# Side-chain replacements in a minibinder against LptE

The binder covered a patch of the LPS-assembly lipoprotein LptE from Thalassolituus made up of one helix face and the strands and loops beside it. The face is hydrophobic at one end and becomes polar and charged toward the other. All structures and outcomes here were computed, and none was measured in an experiment.

Target sequence: MRVSLIWLAVITLSACGWHLRGITPIPDGYRILYLQGSGNTGFDQALNQQLQFNGVVITEHAVDAPAQLVVESYEIERRTLSVSTNGQVAEYELNGRLTATVSRPEDGINTEILVRSRRTLTNDVNNIVATANEERQQRSAIEKDLASKLLRRLQGISANKADGKSEPAPAPEPTQQP

Starting binder sequence: QSEYEKAEKFANVLYLGIQYIEDGDYDLDKVFDVLEEMSPEVDKSYEYVQKVRKQLKEALEKHNKPQEYFDRLEKLSQ

Co-folded model of the target and the binder:
């Protein structure tokens, strides 16, 4: 009895770990993808890496892929969060915002995705090097977080097809006679 | 500290300078003081250092900053 429960727990734990650490499969409809990036080198590299790590083949030309992902906008807005008694900025907020459109013309899919990422950083006027390093790190974290969130939204679109809305064009041949 | 790490930290401070210019929140003199202190030990030939230096120059131009900062930036490329 208890040996069977232990065995079952080991199997389930192993399976969950694999799926939670970025091995989650990309839906078949998006395994070959044309990517029109943001024009921001850091974000586009992070997005490319996330897609390729998840088994997506990114094509050189749109005509070579059945699916297209277009980054419509990518911004990181910096805003003062707090000010010290000396009138100097004490904290900044970095607000990342990404909009993208994913499409599969064969299936009539054309979906807009919006994701956000927020980080804060401390401004230390007595340690400019440390402040500079922290800002770079937080911007990089936003890049990676937005890319990861975009990827998860892409995965979620396919997960919703069980309702029949996101069904890829399965076998169109039987019902469409000229 | 490796030559790459020194150049990376220098580029990070250049980038902070861009952010300070765009926000108008900070004393740009402190950023340049730090850059000038770091500069003798930094190999500036790295492509990403040159890229961020160009972006800082563009930010100085866009926001009509005093010639002093352009001169200081030019000296940093030596």
């Amino acid at each position: 009895m208890r040996v069977s429960l232990i065995w079952l727990a080991v199997i389930t734990l192993s399976a969950c770990g694999w799926h939670l650490r970025g091995i989650t499969p990309i839906p078949d409809g998006y395994r070959i993808l044309y990517l029109q990036g943001s024009g921001n080198t850091g974000f586009d590299q992070a997005l490319n890496q996330q897609l390729q790590f998840n088994g997506v083949v990114i094509t050189e030309h749109a005509v070579d892929a059945p699916a297209q992902l277009v980054v419509e906008s990518y911004e990181i807005e910096r805003r003062t969060l707090s000010v010290s008694t000396n009138g100097q900025v004490a904290e900044y907020e970095l607000n990342g915002r990404l909009t993208a459109t994913v499409s599969r013309p064969e299936d009539g899919i054309n979906t807009e995705i919006l994701v956000r990422s927020r980080r804060t950083l401390t401004n230390d006027v007595n340690n400019i090097v440390a402040t500079a390093n922290e800002e770079r790190q937080q911007r990089s974290a936003i890049e990676k977080d937005l890319a990861s969130k975009l990827l998860r939204r892409l995965q979620g679109i396919s997960a919703n097809k069980a309702d029949g809305k996101s069904e890829p064009a399965p076998a169109p041949e039987p019902t469409q006679q000229p | 500290q490796s030559e790459y790490e020194k150049a990376e930290k220098f580029a990070n401070v250049l980038y902070l300078g861009i952010q300070y210019i765009e926000d108008g929140d900070y004393d740009l003199d402190k950023v340049f003081d730090v850059l000038e202190e770091m500069s003798p030990e930094v190999d500036k030939s790295y492509e990403y250092v040159q890229k961020v230096r160009k972006q800082l120059k563009e930010a100085l131009e866009k926001h009509n900053k005093p010639q002093e900062y352009f001169d200081r930036l030019e000296k940093l490329s030596q």

In the starting model, the binder's first helix ran along the target helix. Binder Val13 and Leu16, with Val34 and Met38 from the second helix, covered the area around target Ile128 and Val129. Binder Asn12, Tyr15, Gln19, Tyr20, Asp23 and Asp25 met the more polar surroundings. Each variant was built on the best design so far, and every replacement was in the binder.

## Lys9 to Asn and Asp27 to His

With Lys9 to Asn and Asp27 to His, the modelled interaction became much stronger than at the start. Lys9, in the first helix, had only grazed target Asn133, whereas the shorter Asn hydrogen-bonded to it and rested against target Val129. In the loop after that helix, Asp27 had lacked a lasting partner, but His lay against target Gln88 and Val125. Binder Tyr15 also gained contact with target Glu135, while binder Tyr20 lost contact with target Arg78. Either replacement could explain the gain, and both were carried forward.

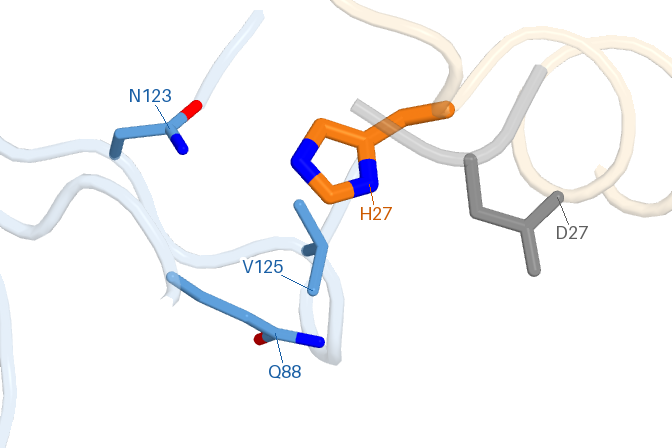
Asp27 to His beside target Gln88, Asn123 and Val125, with the old side chain in gray, the new one in orange and target residues in blue. The close-ups each come from a single predicted structure, whose polar contacts are dashed; the text counts only contacts that most of the models share.

## Val13 to Ile and Tyr20 to Gln

The predicted effect of Val13 to Ile with Tyr20 to Gln was strongly negative. Val13 had nestled against target Ile128, Val129 and Ala132, and Tyr20 had hydrogen-bonded to target Asn123. The variant could not be placed reliably on the target and was dropped. Ile may have crowded a snug site, or Gln may have been a poor substitute for the long, rigid tyrosine.

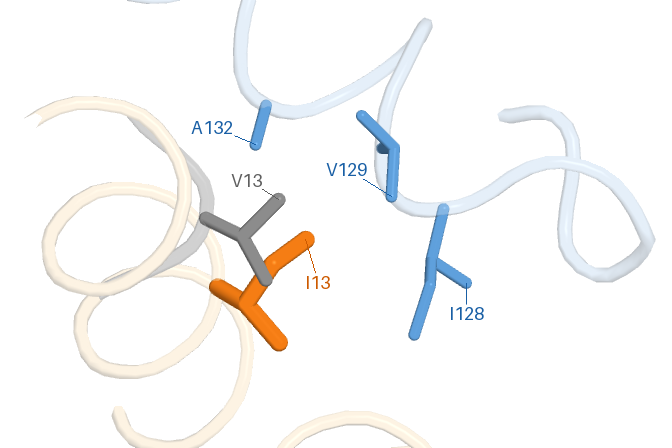
Val13 to Ile next to target Ile128, Val129 and Ala132.

## Asn9 to Gln and Leu16 to Tyr

Changing Asn9 to Gln and Leu16 to Tyr made the design less likely to bind, by the model. Gln9, one carbon longer than Asn, still touched target Val129 but lost the hydrogen bond to Asn133. Tyr16 kept leucine's contacts with target Ile128, Thr131 and Ala132 and added a hydrogen bond to Asn123. Binder Gln19 gained a backbone hydrogen bond with target Arg78, while binder Tyr15 came away from target Glu135. The new bonds apparently did not offset the losses, and neither replacement was kept.

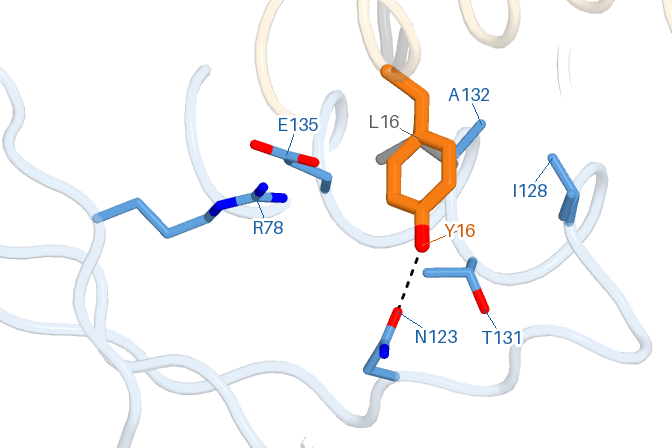
Leu16 to Tyr among target Asn123, Ile128, Thr131 and Ala132.

## Val13 to Ile and Lys30 to Pro

Pairing Val13 to Ile with Lys30 to Pro weakened the modelled interaction greatly. Lys30, in the second helix, had leaned on target Val125, and no dependable arrangement emerged for the variant. Proline lacks a backbone amide hydrogen and may have disturbed that helix. However, Ile13 had now appeared in two poor variants, so it may have contributed as well. The pair was set aside.

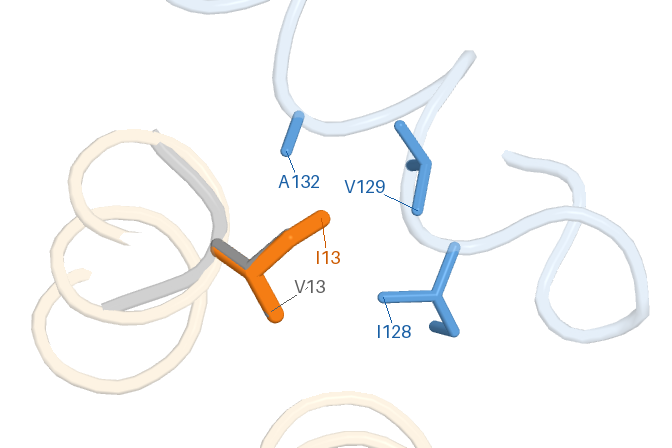
Val13 to Ile near target Ile128, Val129 and Ala132, with the variant overlaid on the earlier design's pose.

## Tyr15 to Leu

Tyr15 to Leu, made alone, had a large negative predicted effect. The tyrosine had lain against target Glu135 and Arg139 and hydrogen-bonded to the arginine, whereas Leu held no consistent contact. This charged end of the target helix probably suits a flat ring with a polar tip, and leucine has neither the reach nor the hydroxyl. Tyr15 stayed.

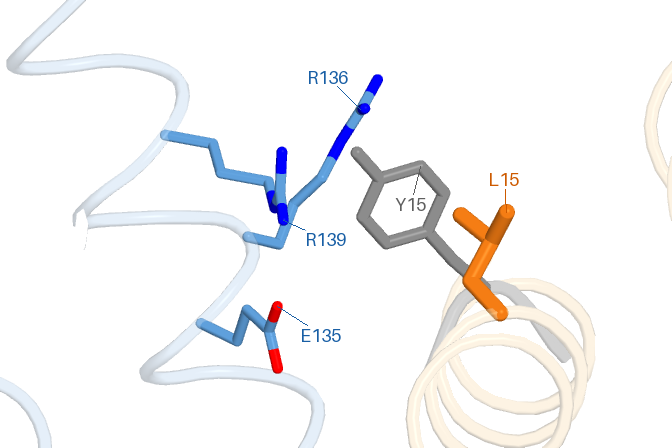
Tyr15 to Leu facing target Glu135, Arg136 and Arg139.

## Asp23 to Pro

After Asp23 to Pro, the design was far less likely to bind, by the model. Asp23 had formed a salt bridge from the end of the first helix to target Arg78, and the variant's position on the target was uncertain. Proline removes the charge, offers no side-chain hydrogen bond and restricts the backbone, any of which could have mattered. It was not adopted.

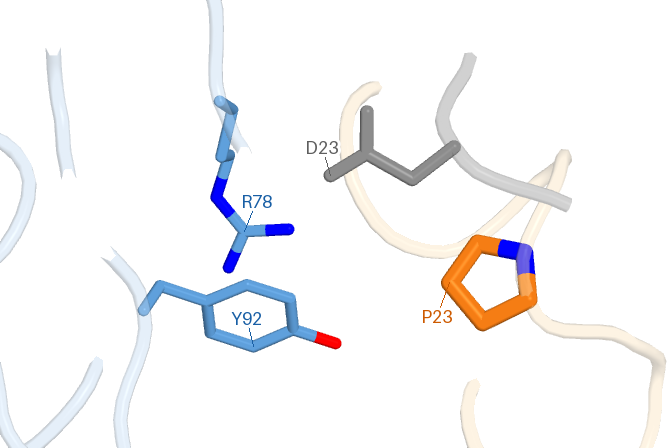
Asp23 to Pro by target Arg78 and Tyr92, superimposed on the earlier design's pose.

## Asn12 to Asp and Tyr20 to Asn

The modelled interaction was much weaker with Asn12 to Asp and Tyr20 to Asn. Asn12 had sat against target Ala132 and Arg136 and hydrogen-bonded to Asn133. The variant gave no trustworthy complex, so the reasons are tentative: Asp cannot donate a hydrogen bond as an amide does, and Asn20 may have been too short to reach target Asn123. Both were discarded.

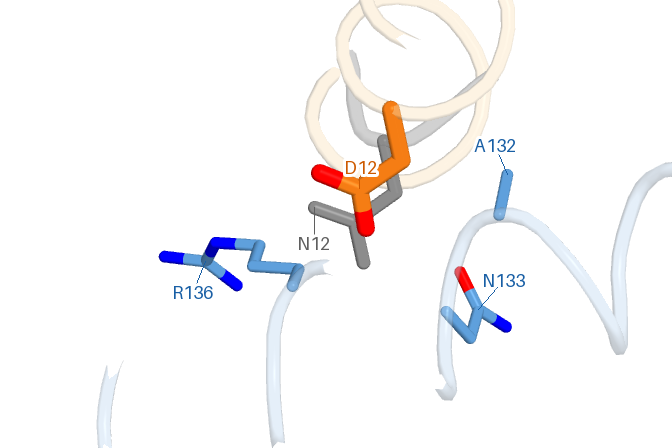
Asn12 to Asp with target Ala132, Asn133 and Arg136.

## Leu16 to Lys and Asp23 to Ile

Leu16 to Lys together with Asp23 to Ile made binding much less likely, by the model. No clear binding mode was found. Lys put a charge where leucine had covered target Ile128, Thr131 and Ala132, and Ile removed a polar partner of target Arg78. Either mismatch could account for the result, and the best design so far was unchanged.

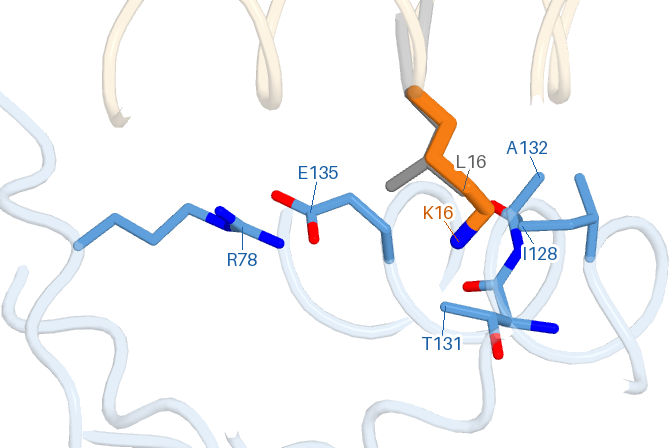
Leu16 to Lys near target Ile128, Thr131, Ala132 and Glu135, placed in the earlier design's pose.

## Leu16 to Val and Val34 to Ser

For Leu16 to Val with Val34 to Ser, the predicted effect was sharply negative. Leu16 and Val34 had converged on target Ile128 from the first and second helices. The variant's placement was unreliable, but shortening one side chain and making the other polar plausibly left that isoleucine poorly covered. Neither change was retained.

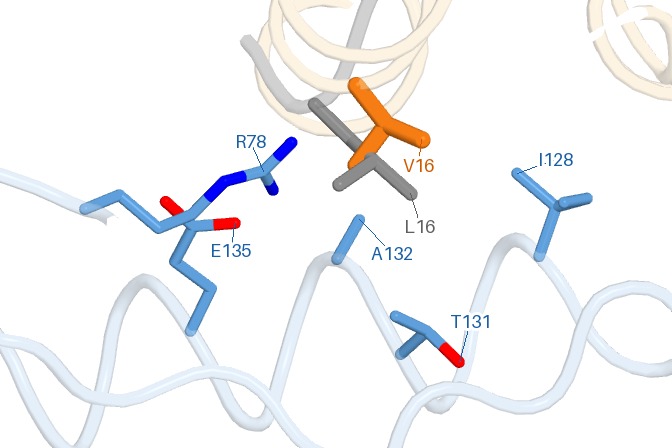
Leu16 to Val opposite target Ile128, Thr131 and Ala132.

## Asp23 to Ser and Val52 to Glu

Asp23 to Ser and Val52 to Glu made the design more likely to bind, by the model. Ser23 exchanged the salt bridge to target Arg78 for a hydrogen bond with the same residue. In the third helix, Val52 had made no regular contact, whereas the longer, acidic Glu formed a salt bridge with target Arg136. That new pairing is a plausible source of the gain, although neither replacement was tested alone. Both entered the best design so far.

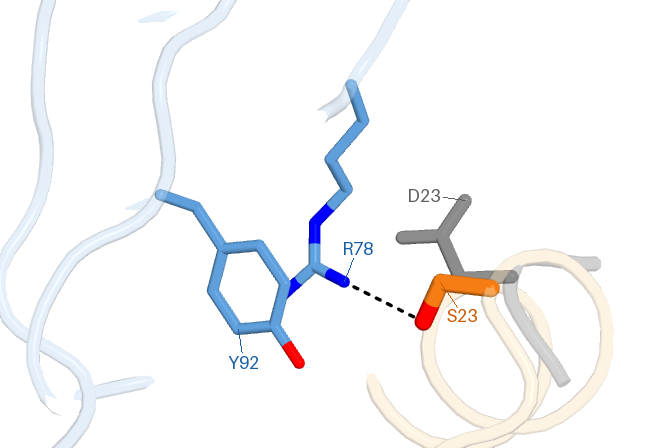
Asp23 to Ser alongside target Arg78 and Tyr92.

## Asp25 to Arg and Lys30 to Arg

Introducing Asp25 to Arg and Lys30 to Arg left the modelled interaction far weaker. Loop residue Asp25 had hydrogen-bonded to target Tyr92, and Lys30 had lain across target Val125 and Ile128. The variant's contacts could not be established. Reversing the charge at position 25 may have cost the hydrogen bond and repelled nearby target Arg78, though the bulkier Arg30 could also have interfered. The variant was abandoned.

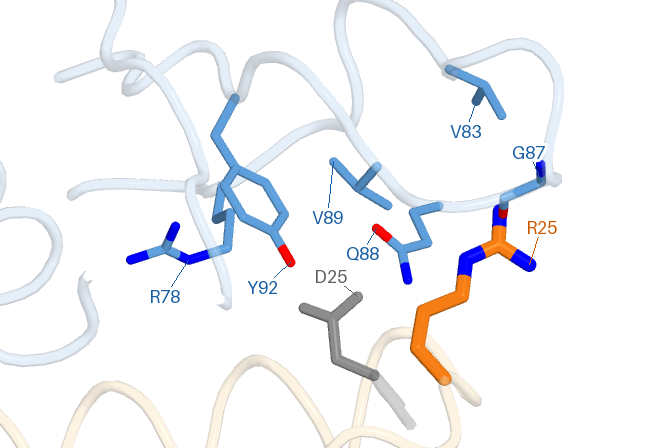
Asp25 to Arg near target Arg78, Gln88, Val89 and Tyr92.

## Leu16 to Glu and Met38 to Arg

Leu16 to Glu combined with Met38 to Arg had a strongly negative predicted effect. Met38, in the second helix, had covered target Val129, next to the surface under binder Leu16. The model settled on no convincing complex, perhaps because burying charged groups against this largely nonpolar patch strips them of water with little compensation. Leu16 and Met38 remained.

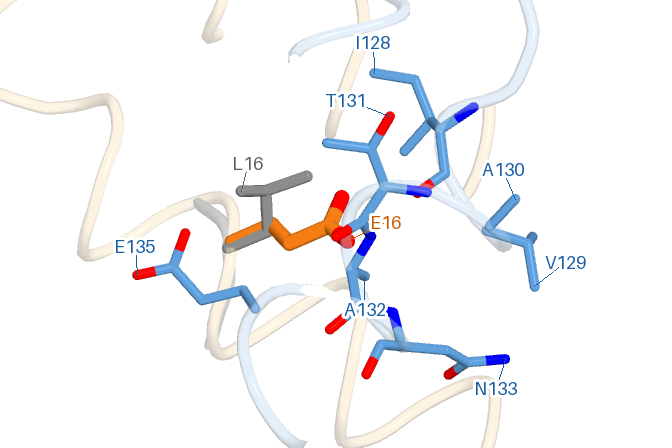
Leu16 to Glu over target Ile128, Thr131, Ala132 and Glu135, overlaid on the earlier design's pose.

## Val13 to Lys and Gln19 to Asp

The variant carrying Val13 to Lys and Gln19 to Asp was much less likely to bind, by the model. Gln19 had touched target Arg78 and Glu135 and hydrogen-bonded to Arg139. With no well-defined complex to inspect, the explanation rests on chemistry: Asp is shorter and could be repelled by target Glu135, while Lys13 brought length and charge to valine's hydrophobic site. Neither went forward.

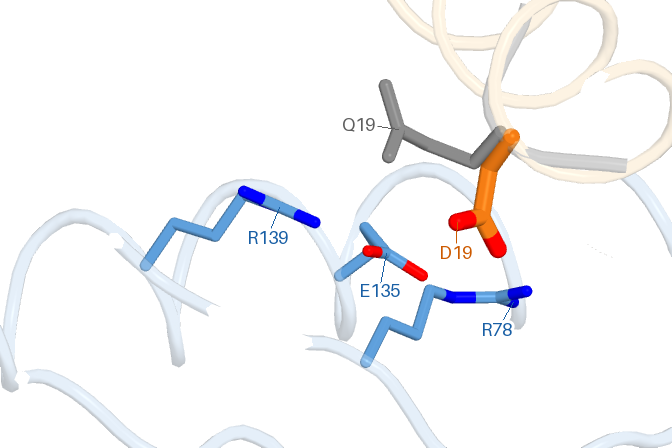
Gln19 to Asp among target Arg78, Glu135 and Arg139, shown in the earlier design's pose.

## Asn9 to Phe and Val34 to Leu

Asn9 to Phe with Val34 to Leu weakened the modelled interaction severely. The binder's orientation was left in doubt. Phe cannot reproduce asparagine's hydrogen bond to target Asn133, and the larger side chains may have fitted poorly against target Val129 and Ile128. Both replacements were rejected.

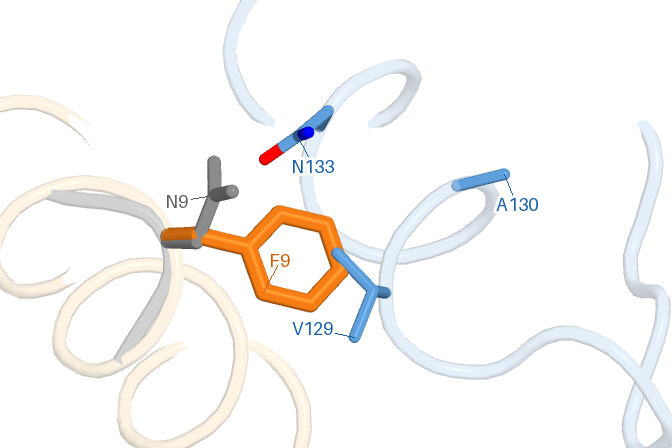
Asn9 to Phe beside target Val129, Ala130 and Asn133, superimposed on the earlier design's pose.

## Leu16 to Lys and Ser23 to Asp

The predicted effect of Leu16 to Lys with Ser23 to Asp was large and negative. Lys16 still touched target Ala132 and formed a salt bridge with Glu135, but gave up leucine's contacts with Ile128 and Thr131. Asp23 restored the salt bridge to target Arg78, while binder Gln19 lost its hydrogen bond to target Arg139. Because earlier best designs had accommodated Asp23, the lysine is the likelier cause, with added salt bridges apparently unable to replace hydrophobic packing. The variant was not kept.

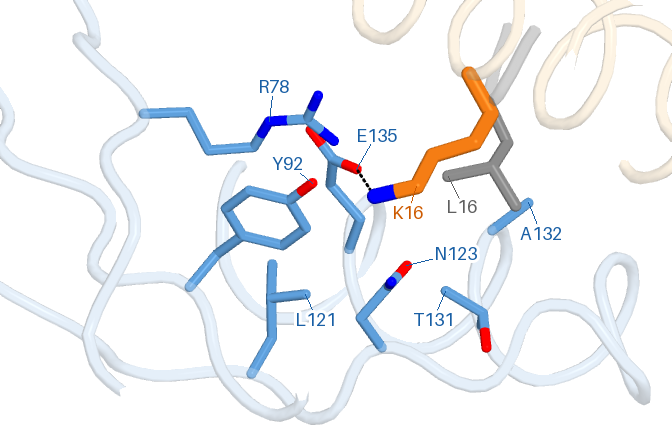
Leu16 to Lys with target Thr131, Ala132 and Glu135 among the surrounding residues.

## Tyr26 to Lys

With Tyr26 to Lys alone, the modelled interaction got stronger. Neither side chain at this loop position made persistent contact with the target, although binder Tyr20 gained packing against target Ile128. The position's own contacts do not explain the improvement, which may have been indirect. The replacement was kept.

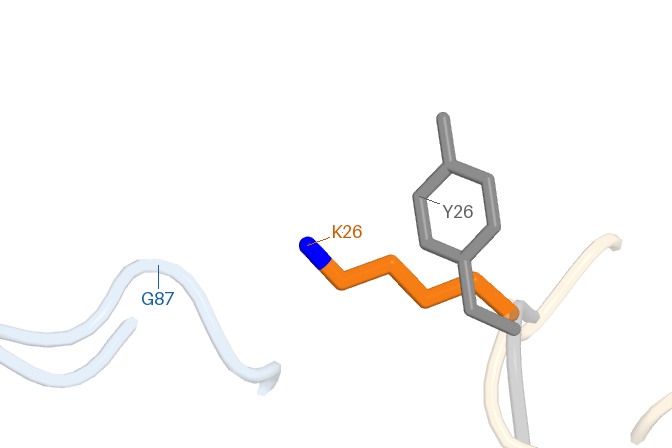
Tyr26 to Lys shown with target Gly87.

## The resulting design

The best design overall carried Lys9 to Asn, Asp23 to Ser, Tyr26 to Lys, Asp27 to His and Val52 to Glu. By the model, it was far more likely to bind than the start, and its interface was predicted with confidence.

Final binder sequence: QSEYEKAENFANVLYLGIQYIESGDKHLDKVFDVLEEMSPEVDKSYEYVQKERKQLKEALEKHNKPQEYFDRLEKLSQ

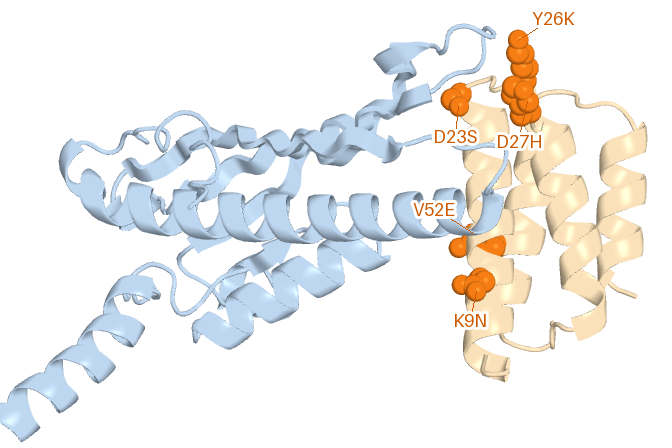
The whole final complex, with the target in pale blue, the binder in pale orange and side chains that differ from the start as orange spheres.

## What this target wants from a binder

The predictions favor moderately sized hydrophobic side chains over target Ile128, Val129, Thr131 and Ala132, supplied here by binder Val13, Leu16, Val34 and Met38. Every variant that altered this group fared worse, although each carried two replacements, so the individual preferences are inferred.

Around that center, they favor polar side chains of suitable reach. Binder Asn9 and Asn12 offered short amides to target Asn133, and binder Tyr15 and Gln19 met target Glu135 and Arg139, with the preference for Tyr over Leu at position 15 shown in isolation. Binder Tyr20, Ser23 and Asp25 hydrogen-bonded to target Asn123, Arg78 and Tyr92, respectively. At the edges, the favored designs placed binder His27 against target Gln88 and Val125, and binder Glu52 opposite target Arg136. Lys was preferred to Tyr at binder position 26 without a direct partner.

The predictions argue against putting charge into the hydrophobic center, resizing its side chains, shortening the contacting tyrosines, or placing proline in the interface helices. They also caution against trading nonpolar packing for an extra salt bridge.